A Minibinder for an HDIG Domain-Containing Protein

The binder covers a surface made of short helical stretches and their connecting loops, where leucines, valines, alanines and a tryptophan lie beside several arginines. This surface belongs to an HDIG domain-containing protein from Actinomycetota, and the sequence may be just one domain of it.

Target: MPGTWGHLARRYREGVFSTPLGTAEWNWVESLLTDPERVAFREQLTADQRHGYQAARAAEAILGSDRTGVRAALLHDIGKRHARLGLVGRALVSAAIRLKVPLWRRARTYRDHGRIGSEELAGWGAEALVVEFARNHHDVRPPSIEEAVWEALCETDKPH

The binder has 63 residues, arranged as two helices joined by a loop.

Starting design: MSDEEFFRELARGFRDVLVAYVEALEEFDRRTGFEEPFTEDHPLAQRILRDLERAREEVERRR

Co-folded model of the target and the binder:
């Protein structure tokens, strides 16, 4: 129980203290994205934009300048924006899952963000790696993704 | 009451409260049609934060 409180407080503080992307960071991000991807990325909470940017930079450091891996890291969480949930709402979703309380519609959307985002990305013609990482980043490695690439992308998504 | 019994009872009470929050959130969504974001400035979100702080204080008081 005490660890649960500390965990929730830390998640809240991380969200509140996230720094908006600056001009140079936005220019870099948008240079990697198509028009519908840019719209989706801008619709995210500031904390999610910062997380995606940091994951993409980590992917660039590990995988090199391969745009596909960097894009996979950048876009993997865009489905979260559809739940329209702030930090409190996300904590409630986590609690409801753990306590087996039935999820309400927003919570199901948030739970399913990987699938939802992957379907959007596929519809926009994104690369297979981008689609499959978004879909599966909370699950086991799909056969379509090389193990080394998968592990690098999962490493970029880990909390510090 | 043992610490184990205390935390079990606290968890049960939290689950009941969580169910009530879920019902309120479902009514909010039904009324607003998914149009209104649920963010920290929402009165229900503020109520939840106050309830969590009260629960934290109760846990600390019993230590």
């Amino acid at each position: 129980m005490p660890g649960t409180w500390g965990h929730l407080a830390r998640r809240y503080r991380e969200g509140v203290f996230s720094t908006p992307l600056g001009t140079a960071e936005w220019n870099w991000v948008e240079s990697l994205l198509t028009d519908p991807e840019r719209v989706a990325f801008r619709e995210q909470l500031t904390a999610d934009q910062r997380h995606g940017y940091q994951a993409a930079r980590a992917a660039e450091a590990i995988l090199g300048s391969d745009r596909t891996g960097v894009r996979a890291a950048l876009l993997h969480d865009i489905g979260k924006r559809h739940a329209r949930l702030g930090l409190v709402g996300r904590a409630l979703v986590s609690a409801a899952i753990r306590l087996k309380v039935p999820l309400w519609r927003r919570a199901r959307t948030y739970r399913d963000h990987g699938r939802i985002g992957s379907e959007e990305l596929a519809g926009w013609g994104a690369e297979a790696l981008v689609v499959e990482f978004a879909r599966n980043h909370h699950d086991v490695r799909p056969p379509s993704i090389e193990e080394a690439v998968w592990e690098a992308l999962c490493e970029t998504d880990k909390p510090h | 009451m043992s610490d184990e019994e205390f935390f079990r009872e606290l968890a049960r009470g939290f689950r009941d409260v969580l169910v009530a929050y879920v019902e309120a959130l479902e009514e909010f969504d039904r009324r607003t049609g998914f149009e209104e974001p649920f963010t920290e400035d929402h009165p229900l979100a503020q109520r939840i934060l106050r309830d969590l702080e009260r629960a934290r204080e109760e846990v600390e008081r019993r230590r």

Every structure and effect described here is computed, from a model's prediction of the interface, and none is measured. Each mutant is made from the running best and compared with it. Replacements always refer to the binder.

1. We begin with V22I. In the binder's first helix, Val22 rests against the target's Val101 and Trp104. Can you say whether the mutant is predicted to attach better than before? No, about as before. Isoleucine keeps both partners, and the binder's Leu18 picks up the target's Leu92. There seems to be room for an extra methyl group but little reward for it, and the starting design stays the running best.

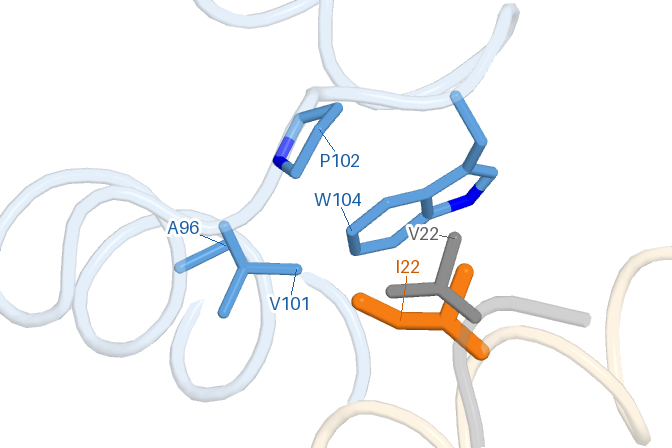
V22I near the target's Ala96, Val101, Pro102 and Trp104, with the old side chain gray, the new one orange and target residues blue. Each close-up shows one of several predicted models, with close polar atoms joined by dashes; a bond that most other predictions lack is treated as absent in the text.

2. The binder's Leu18, in the first helix, nestles among the target's Ala95, Ala96, Leu99 and Val101, while Pro37 in its loop touches the target's Arg84. Is predicted binding lost with L18W+P37V? Yes, it declines sharply, and the model cannot place the mutant with confidence. Tryptophan may overfill a site that fits leucine, or the loop may miss proline's rigidity; the pair cannot tell us which.

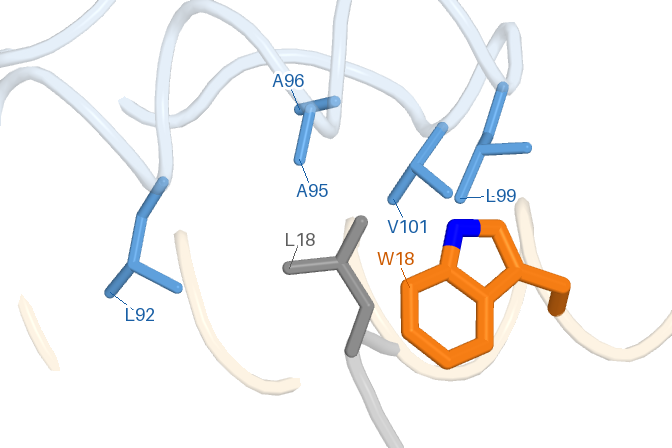
L18W, laid onto the earlier design's pose, with the target's Leu92, Ala95, Ala96, Leu99 and Val101.

3. Phe38, in the binder's loop, makes backbone-to-backbone hydrogen bonds with the target's Arg84 and Gly86 and lies against Leu85 and Gly89. The binder's Ile48, in the second helix, meets the target's Val88 and Leu92. If the binder carried F38Y+I48V, would its predicted binding get stronger? No, it would weaken greatly, with no reliable pose. These modest changes might bury an unsatisfied hydroxyl or leave a hydrophobic gap, and either could be responsible.

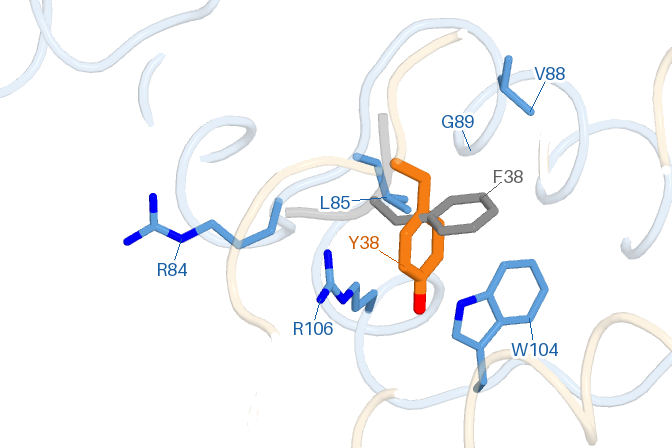
F38Y with the target's Arg84, Leu85, Val88, Gly89, Trp104 and Arg106.

4. Consider Y21R+E40L. The binder's Tyr21, in the first helix, only grazes the target's Leu92. Its loop residue Glu40 lies along the target's Gly86, Leu87 and Val88 and hydrogen-bonds to the backbone of the last two. Is this mutant likely to gain or lose affinity? It is predicted to lose a great deal, and its placement becomes uncertain. Leucine cannot make those side-chain hydrogen bonds, but arginine also brings a charge near a greasy patch, so the blame remains unassigned.

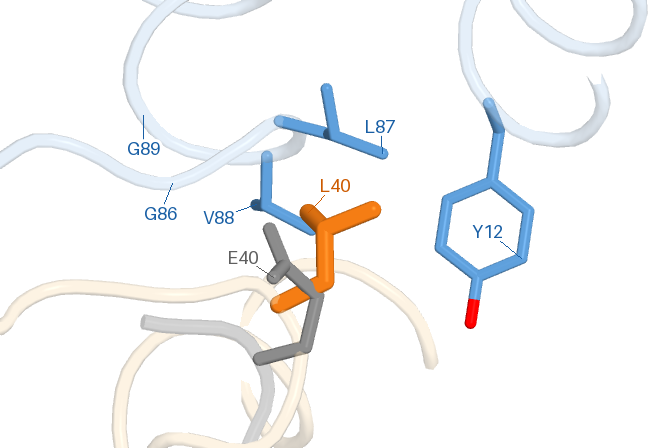
E40L, laid onto the earlier design's pose, with the target's Tyr12, Gly86, Leu87, Val88 and Gly89.

5. Val19, in the binder's first helix, touches only the target's Val101. Is the effect of V19F on predicted affinity positive, negative or null? Essentially null. The ring keeps Val101 and also reaches the target's Pro102. This position probably lies at the rim, where a large side chain fits without contributing much, and the replacement is not kept.

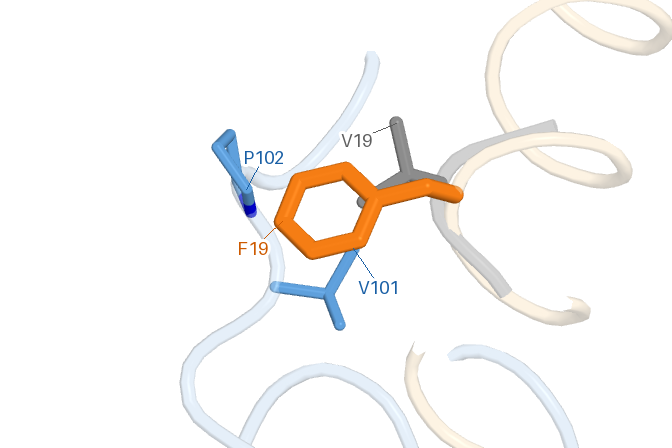
V19F beside the target's Val101 and Pro102.

6. Next comes E26F+F38A. Glu26, in the binder's first helix, leans on the target's Trp104, and Phe38 sits in the loop against the target's Leu85 and Gly89. Does the pair strengthen modelled binding? No, it gets much weaker, and no dependable pose emerges. Alanine plausibly leaves a hollow where the ring was, though we cannot separate that from exchanging an acid for a ring near the target's arginines.

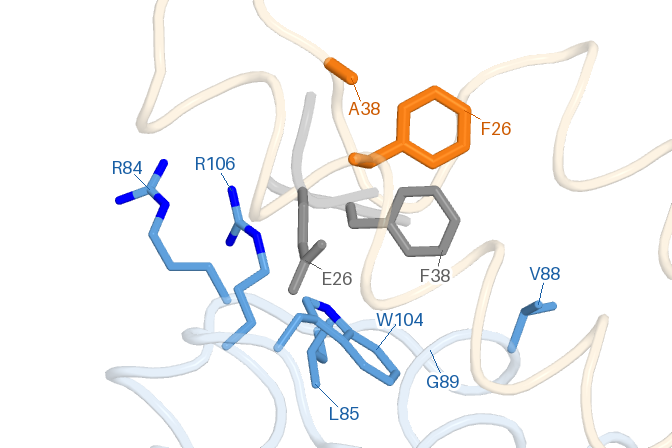
E26F+F38A, laid onto the earlier design's pose, with the target's Arg84, Leu85, Val88, Gly89, Trp104 and Arg106.

7. In the binder's loop, the backbone of Glu36 hydrogen-bonds to the target's Arg106, and Glu40 bonds to the backbone of the target's Leu87 and Val88. Would you expect E36Y+E40D to attach better? No, it is predicted to attach far less well, and the model is unsure where it sits. Aspartate may be too short to reach those backbone groups, while tyrosine removes a negative charge near an arginine. Neither replacement is isolated here.

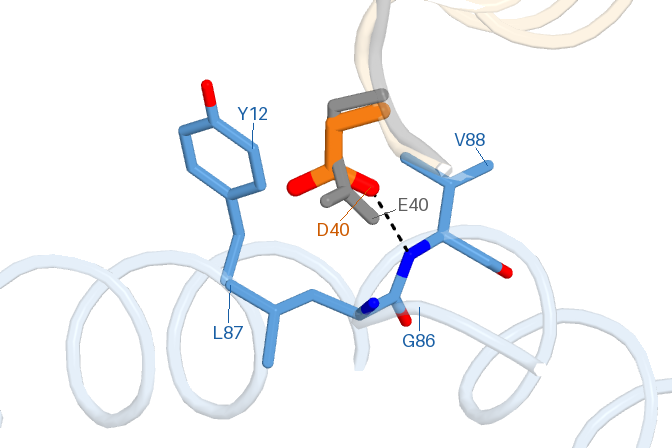
E40D with the target's Tyr12, Gly86, Leu87 and Val88.

8. Now F38Q changes only the binder's Phe38, whose neighbors on the target run from Arg84 to Gly89. Is predicted binding lost? Yes, it declines, and the pose is no longer trustworthy. Glutamine has the same backbone groups to offer, so the side chain evidently matters. The nonpolar ring probably fills the space by the target's Leu85 and Gly89 and holds the loop in position for its hydrogen bonds.

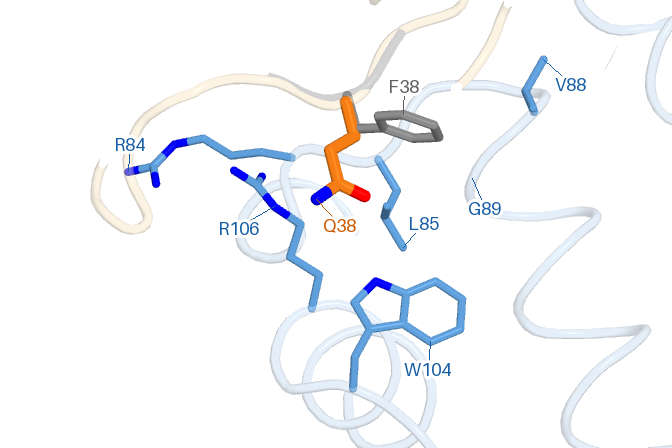
F38Q with the target's Arg84, Leu85, Val88, Gly89, Trp104 and Arg106.

9. The binder's loop residue Glu35 hydrogen-bonds through its backbone to the target's Arg84. If the binder carried E35N, would its modelled binding get stronger? No, it would weaken instead, leaving the placement in doubt. A backbone contact alone does not explain this. Perhaps the negative charge helps near a basic surface, or asparagine favors a different loop shape.

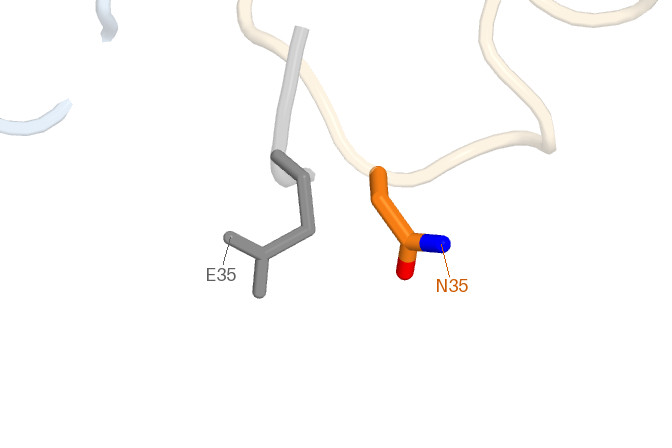
E35N, laid onto the earlier design's pose, with no target residue close enough to be drawn.

10. One step along the binder's loop is Glu36, with its backbone bond to the target's Arg106. Is E36D likely to gain or lose affinity? The prediction is a heavy loss, with no convincing pose. Since the charge is unchanged, charge alone cannot be what this position needs. Glutamate's length or backbone preferences may matter, although the contacts do not settle it.

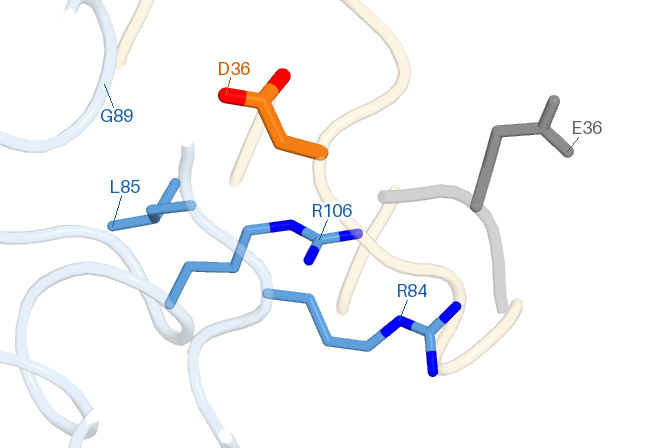
E36D, laid onto the earlier design's pose, with the target's Arg84, Leu85, Gly89 and Arg106.

11. Arg56, late in the binder's second helix, just brushes the target's Trp5. Is the predicted effect of R56H positive, negative or null? Negative, and the model loses confidence in the arrangement. So faint a contact hardly accounts for that. Histidine is less favorable in a helix than arginine, which is one possible cause.

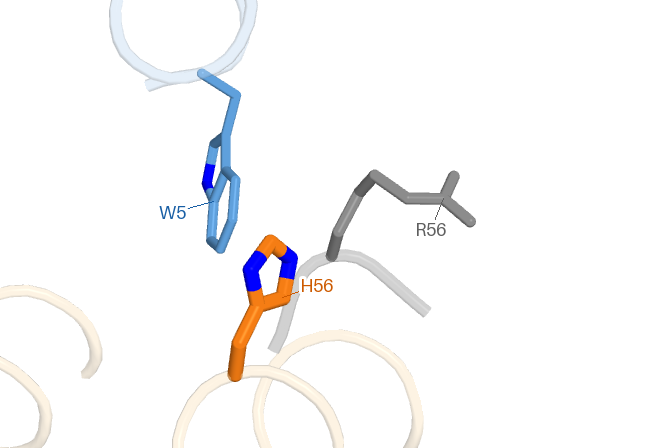
R56H, laid onto the earlier design's pose, near the target's Trp5.

12. Early in the binder's first helix, Phe7 lies against the target's Met1. Does F7I strengthen predicted binding? No, it stays about the same. Isoleucine makes no lasting contact with the target, which suggests that touching this end of the target chain is worth little. The starting design remains the running best.

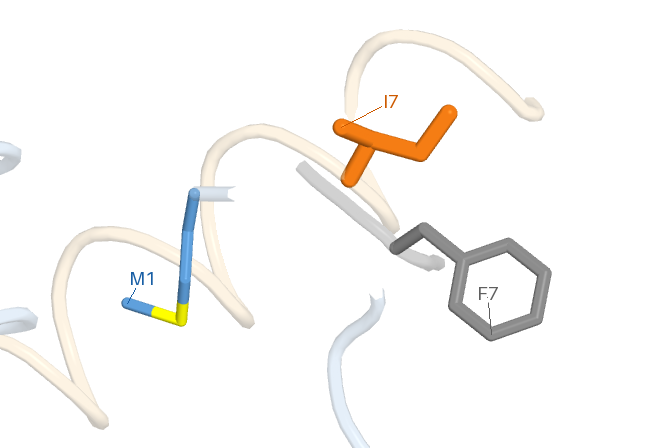
F7I near the target's Met1.

13. His42 sits in the binder's loop and has no consistent contact with the target. Can you say whether the H42N mutant is predicted to attach better? Yes, it is, and it becomes the running best. Asparagine makes no regular contact either, so the interface offers no direct explanation. Asparagine often caps the start of a helix, and here it may steady the turn into the second one.

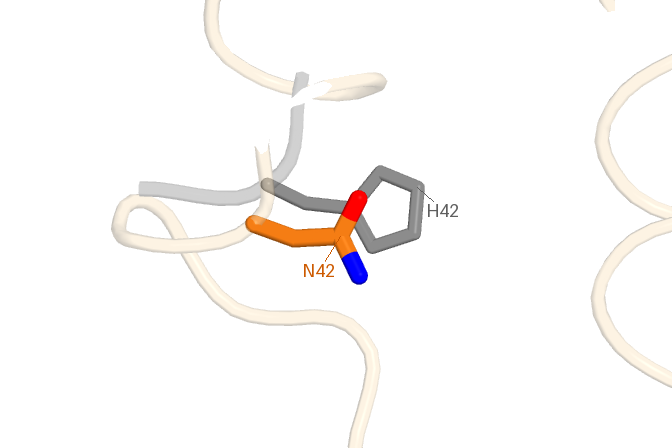
H42N, with no target residue close enough to be drawn.

14. With H42N in place, take E53R, in the binder's second helix, where Glu53 has no stable partner on the target. Is predicted binding lost? Yes, it declines. Arginine finds no partner either, but the pose shifts. The binder's Phe14 gains the target's Ala95 and Ala96, its Leu18 trades those two for Trp104, and its Arg15 loses Val101. The charge reversal may disturb the binder's own helices or suit the basic target less well.

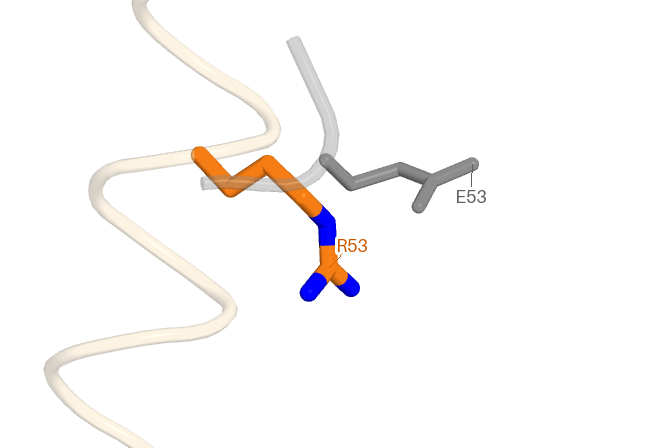
E53R, with the old binder laid onto the new pose and no target residue close enough to be drawn.

15. We return to the binder's Phe38, lying against the target's Leu85 and Gly89 and backbone-bonded to Arg84 and Gly86. If the binder carried F38E, would its predicted binding get stronger? No, it would fall steeply, and the model finds no secure placement. Arginines are nearby, but a carboxylate is probably costly to bury here. As with glutamine, a polar side chain seems a poor substitute for the ring.

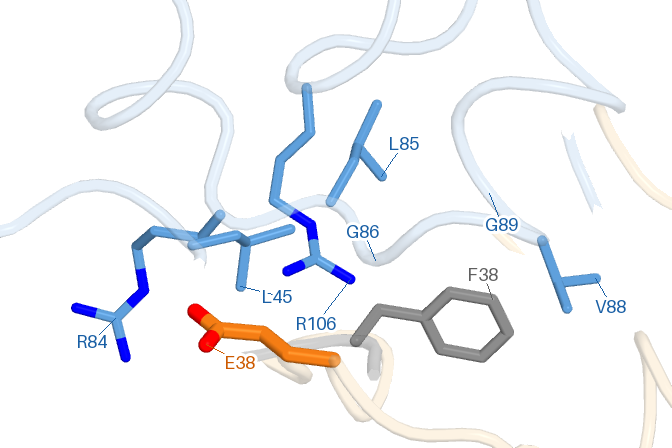
F38E with the target's Leu45, Arg84, Leu85, Gly86, Val88, Gly89 and Arg106.

16. Asp29, toward the end of the binder's first helix, touches the target's Arg106 and forms a salt bridge with it. Is D29Y likely to gain or lose affinity? It is predicted to lose a lot, and its pose is unresolved. Tyrosine cannot supply the countercharge and is much bulkier, so a broken ion pair and crowding are both plausible causes.

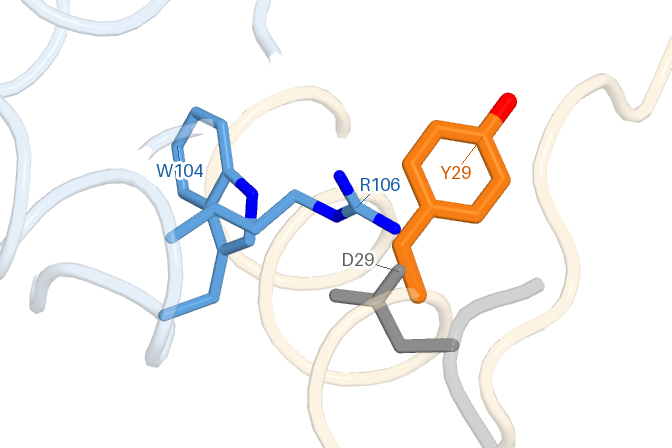
D29Y, laid onto the earlier design's pose, with the target's Trp104 and Arg106.

17. In the running best, the binder's loop residue Phe34 rests on the target's Arg105 and hydrogen-bonds through its backbone to Arg84. Is the effect of F34G on predicted affinity positive, negative or null? Strongly negative, with no firm pose. Glycine leaves nothing to cover the arginine's hydrocarbon stem, and it probably loosens the loop as well.

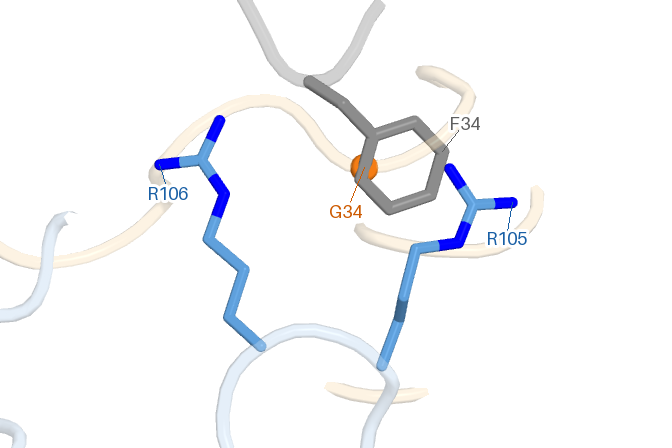
F34G with the target's Arg105 and Arg106.

18. Ala24, in the binder's first helix, makes no persistent contact with the target. Does A24E strengthen modelled binding? Yes, it does, and it joins H42N in the running best. Glutamate also stays out of steady contact, so the cause is uncertain. Added negative charge may suit the arginine-rich site from a distance, or help stabilize the binder itself.

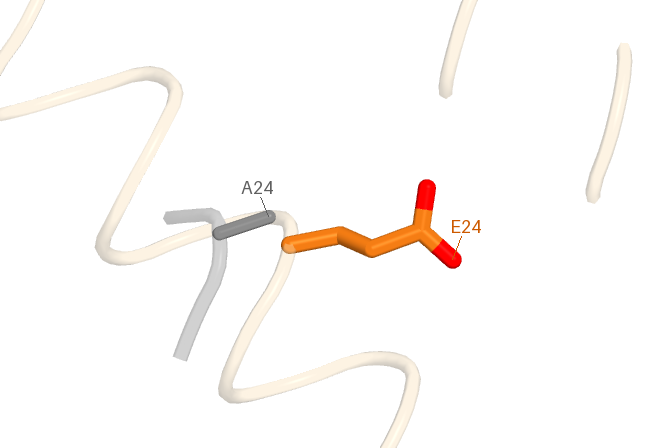
A24E, with no target residue close enough to be drawn.

19. Consider V19A+F34L. The binder's Val19 touches the target's Val101 from the first helix, and its Phe34 meets the target's Arg105 from the loop. Would you expect this mutant to attach better? Yes, it is predicted to attach far better, and it becomes the running best. Ala19 scarcely reaches Val101, while Leu34 lies against both Arg105 and Arg106. The pose shifts: the binder's Glu26 gains a hydrogen bond to the backbone of the target's Arg105 and a salt bridge with Arg108, and its Asp29 now touches Arg105. In exchange, the binder's Arg15 loses its backbone partners, the target's Leu99 and Lys100, and its Val22 leaves Trp104. Smaller side chains may let the helix settle toward the arginines, with leucine retaining the nonpolar cover that glycine lacks. Neither replacement is tested alone, so the credit belongs to the pair.

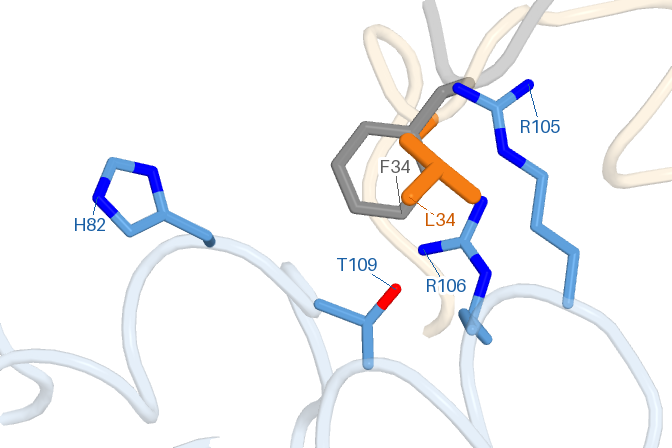
F34L, with the old binder laid onto the new pose, beside the target's His82, Arg105, Arg106 and Thr109.

The overall best design carries V19A+A24E+F34L+H42N. Its predicted binding is far better than that of the starting design, and the model is confident of its interface.

Final design: MSDEEFFRELARGFRDVLAAYVEELEEFDRRTGLEEPFTEDNPLAQRILRDLERAREEVERRR

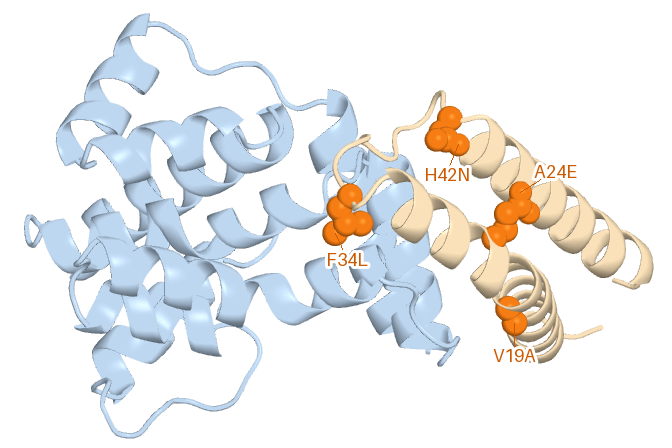
The final complex, with the target pale blue, the binder pale orange and the side chains that differ from the start as orange spheres.

What, then, does this target want? The predictions favor a loop that lays its backbone along the target's Arg84 and Gly86, with phenylalanine at binder position 38 against Leu85, Gly89 and Arg106. They favor keeping glutamate at 35 and 36, and a nonpolar side chain at 34, leucine in the best design, across the target's Arg105 and Arg106. Acids on the first helix meet the same arginine cluster, the binder's Asp29 pairing with Arg106 and its Glu26 with Arg108.

The hydrophobic part of the modelled interface rests on the binder's Leu18 against the target's Ala95, Ala96 and Val101, Leu25 against Trp104, Ile48 against Leu92, and Leu49 and Glu40 against Val88. Of these, positions 18, 40 and 48 are changed only in paired mutants, and 25 and 49 not at all, so their individual needs remain open. Away from direct contact, the predictions favor Glu24 and Asn42.

They offer no reward for extra bulk at binder positions 19 or 22, and little reason to insist on the ring at 7. They argue against a polar or charged residue at 38, glycine at 34, tyrosine at 29, shorter side chains in place of the glutamates at 35 and 36, arginine at 53 and histidine at 56.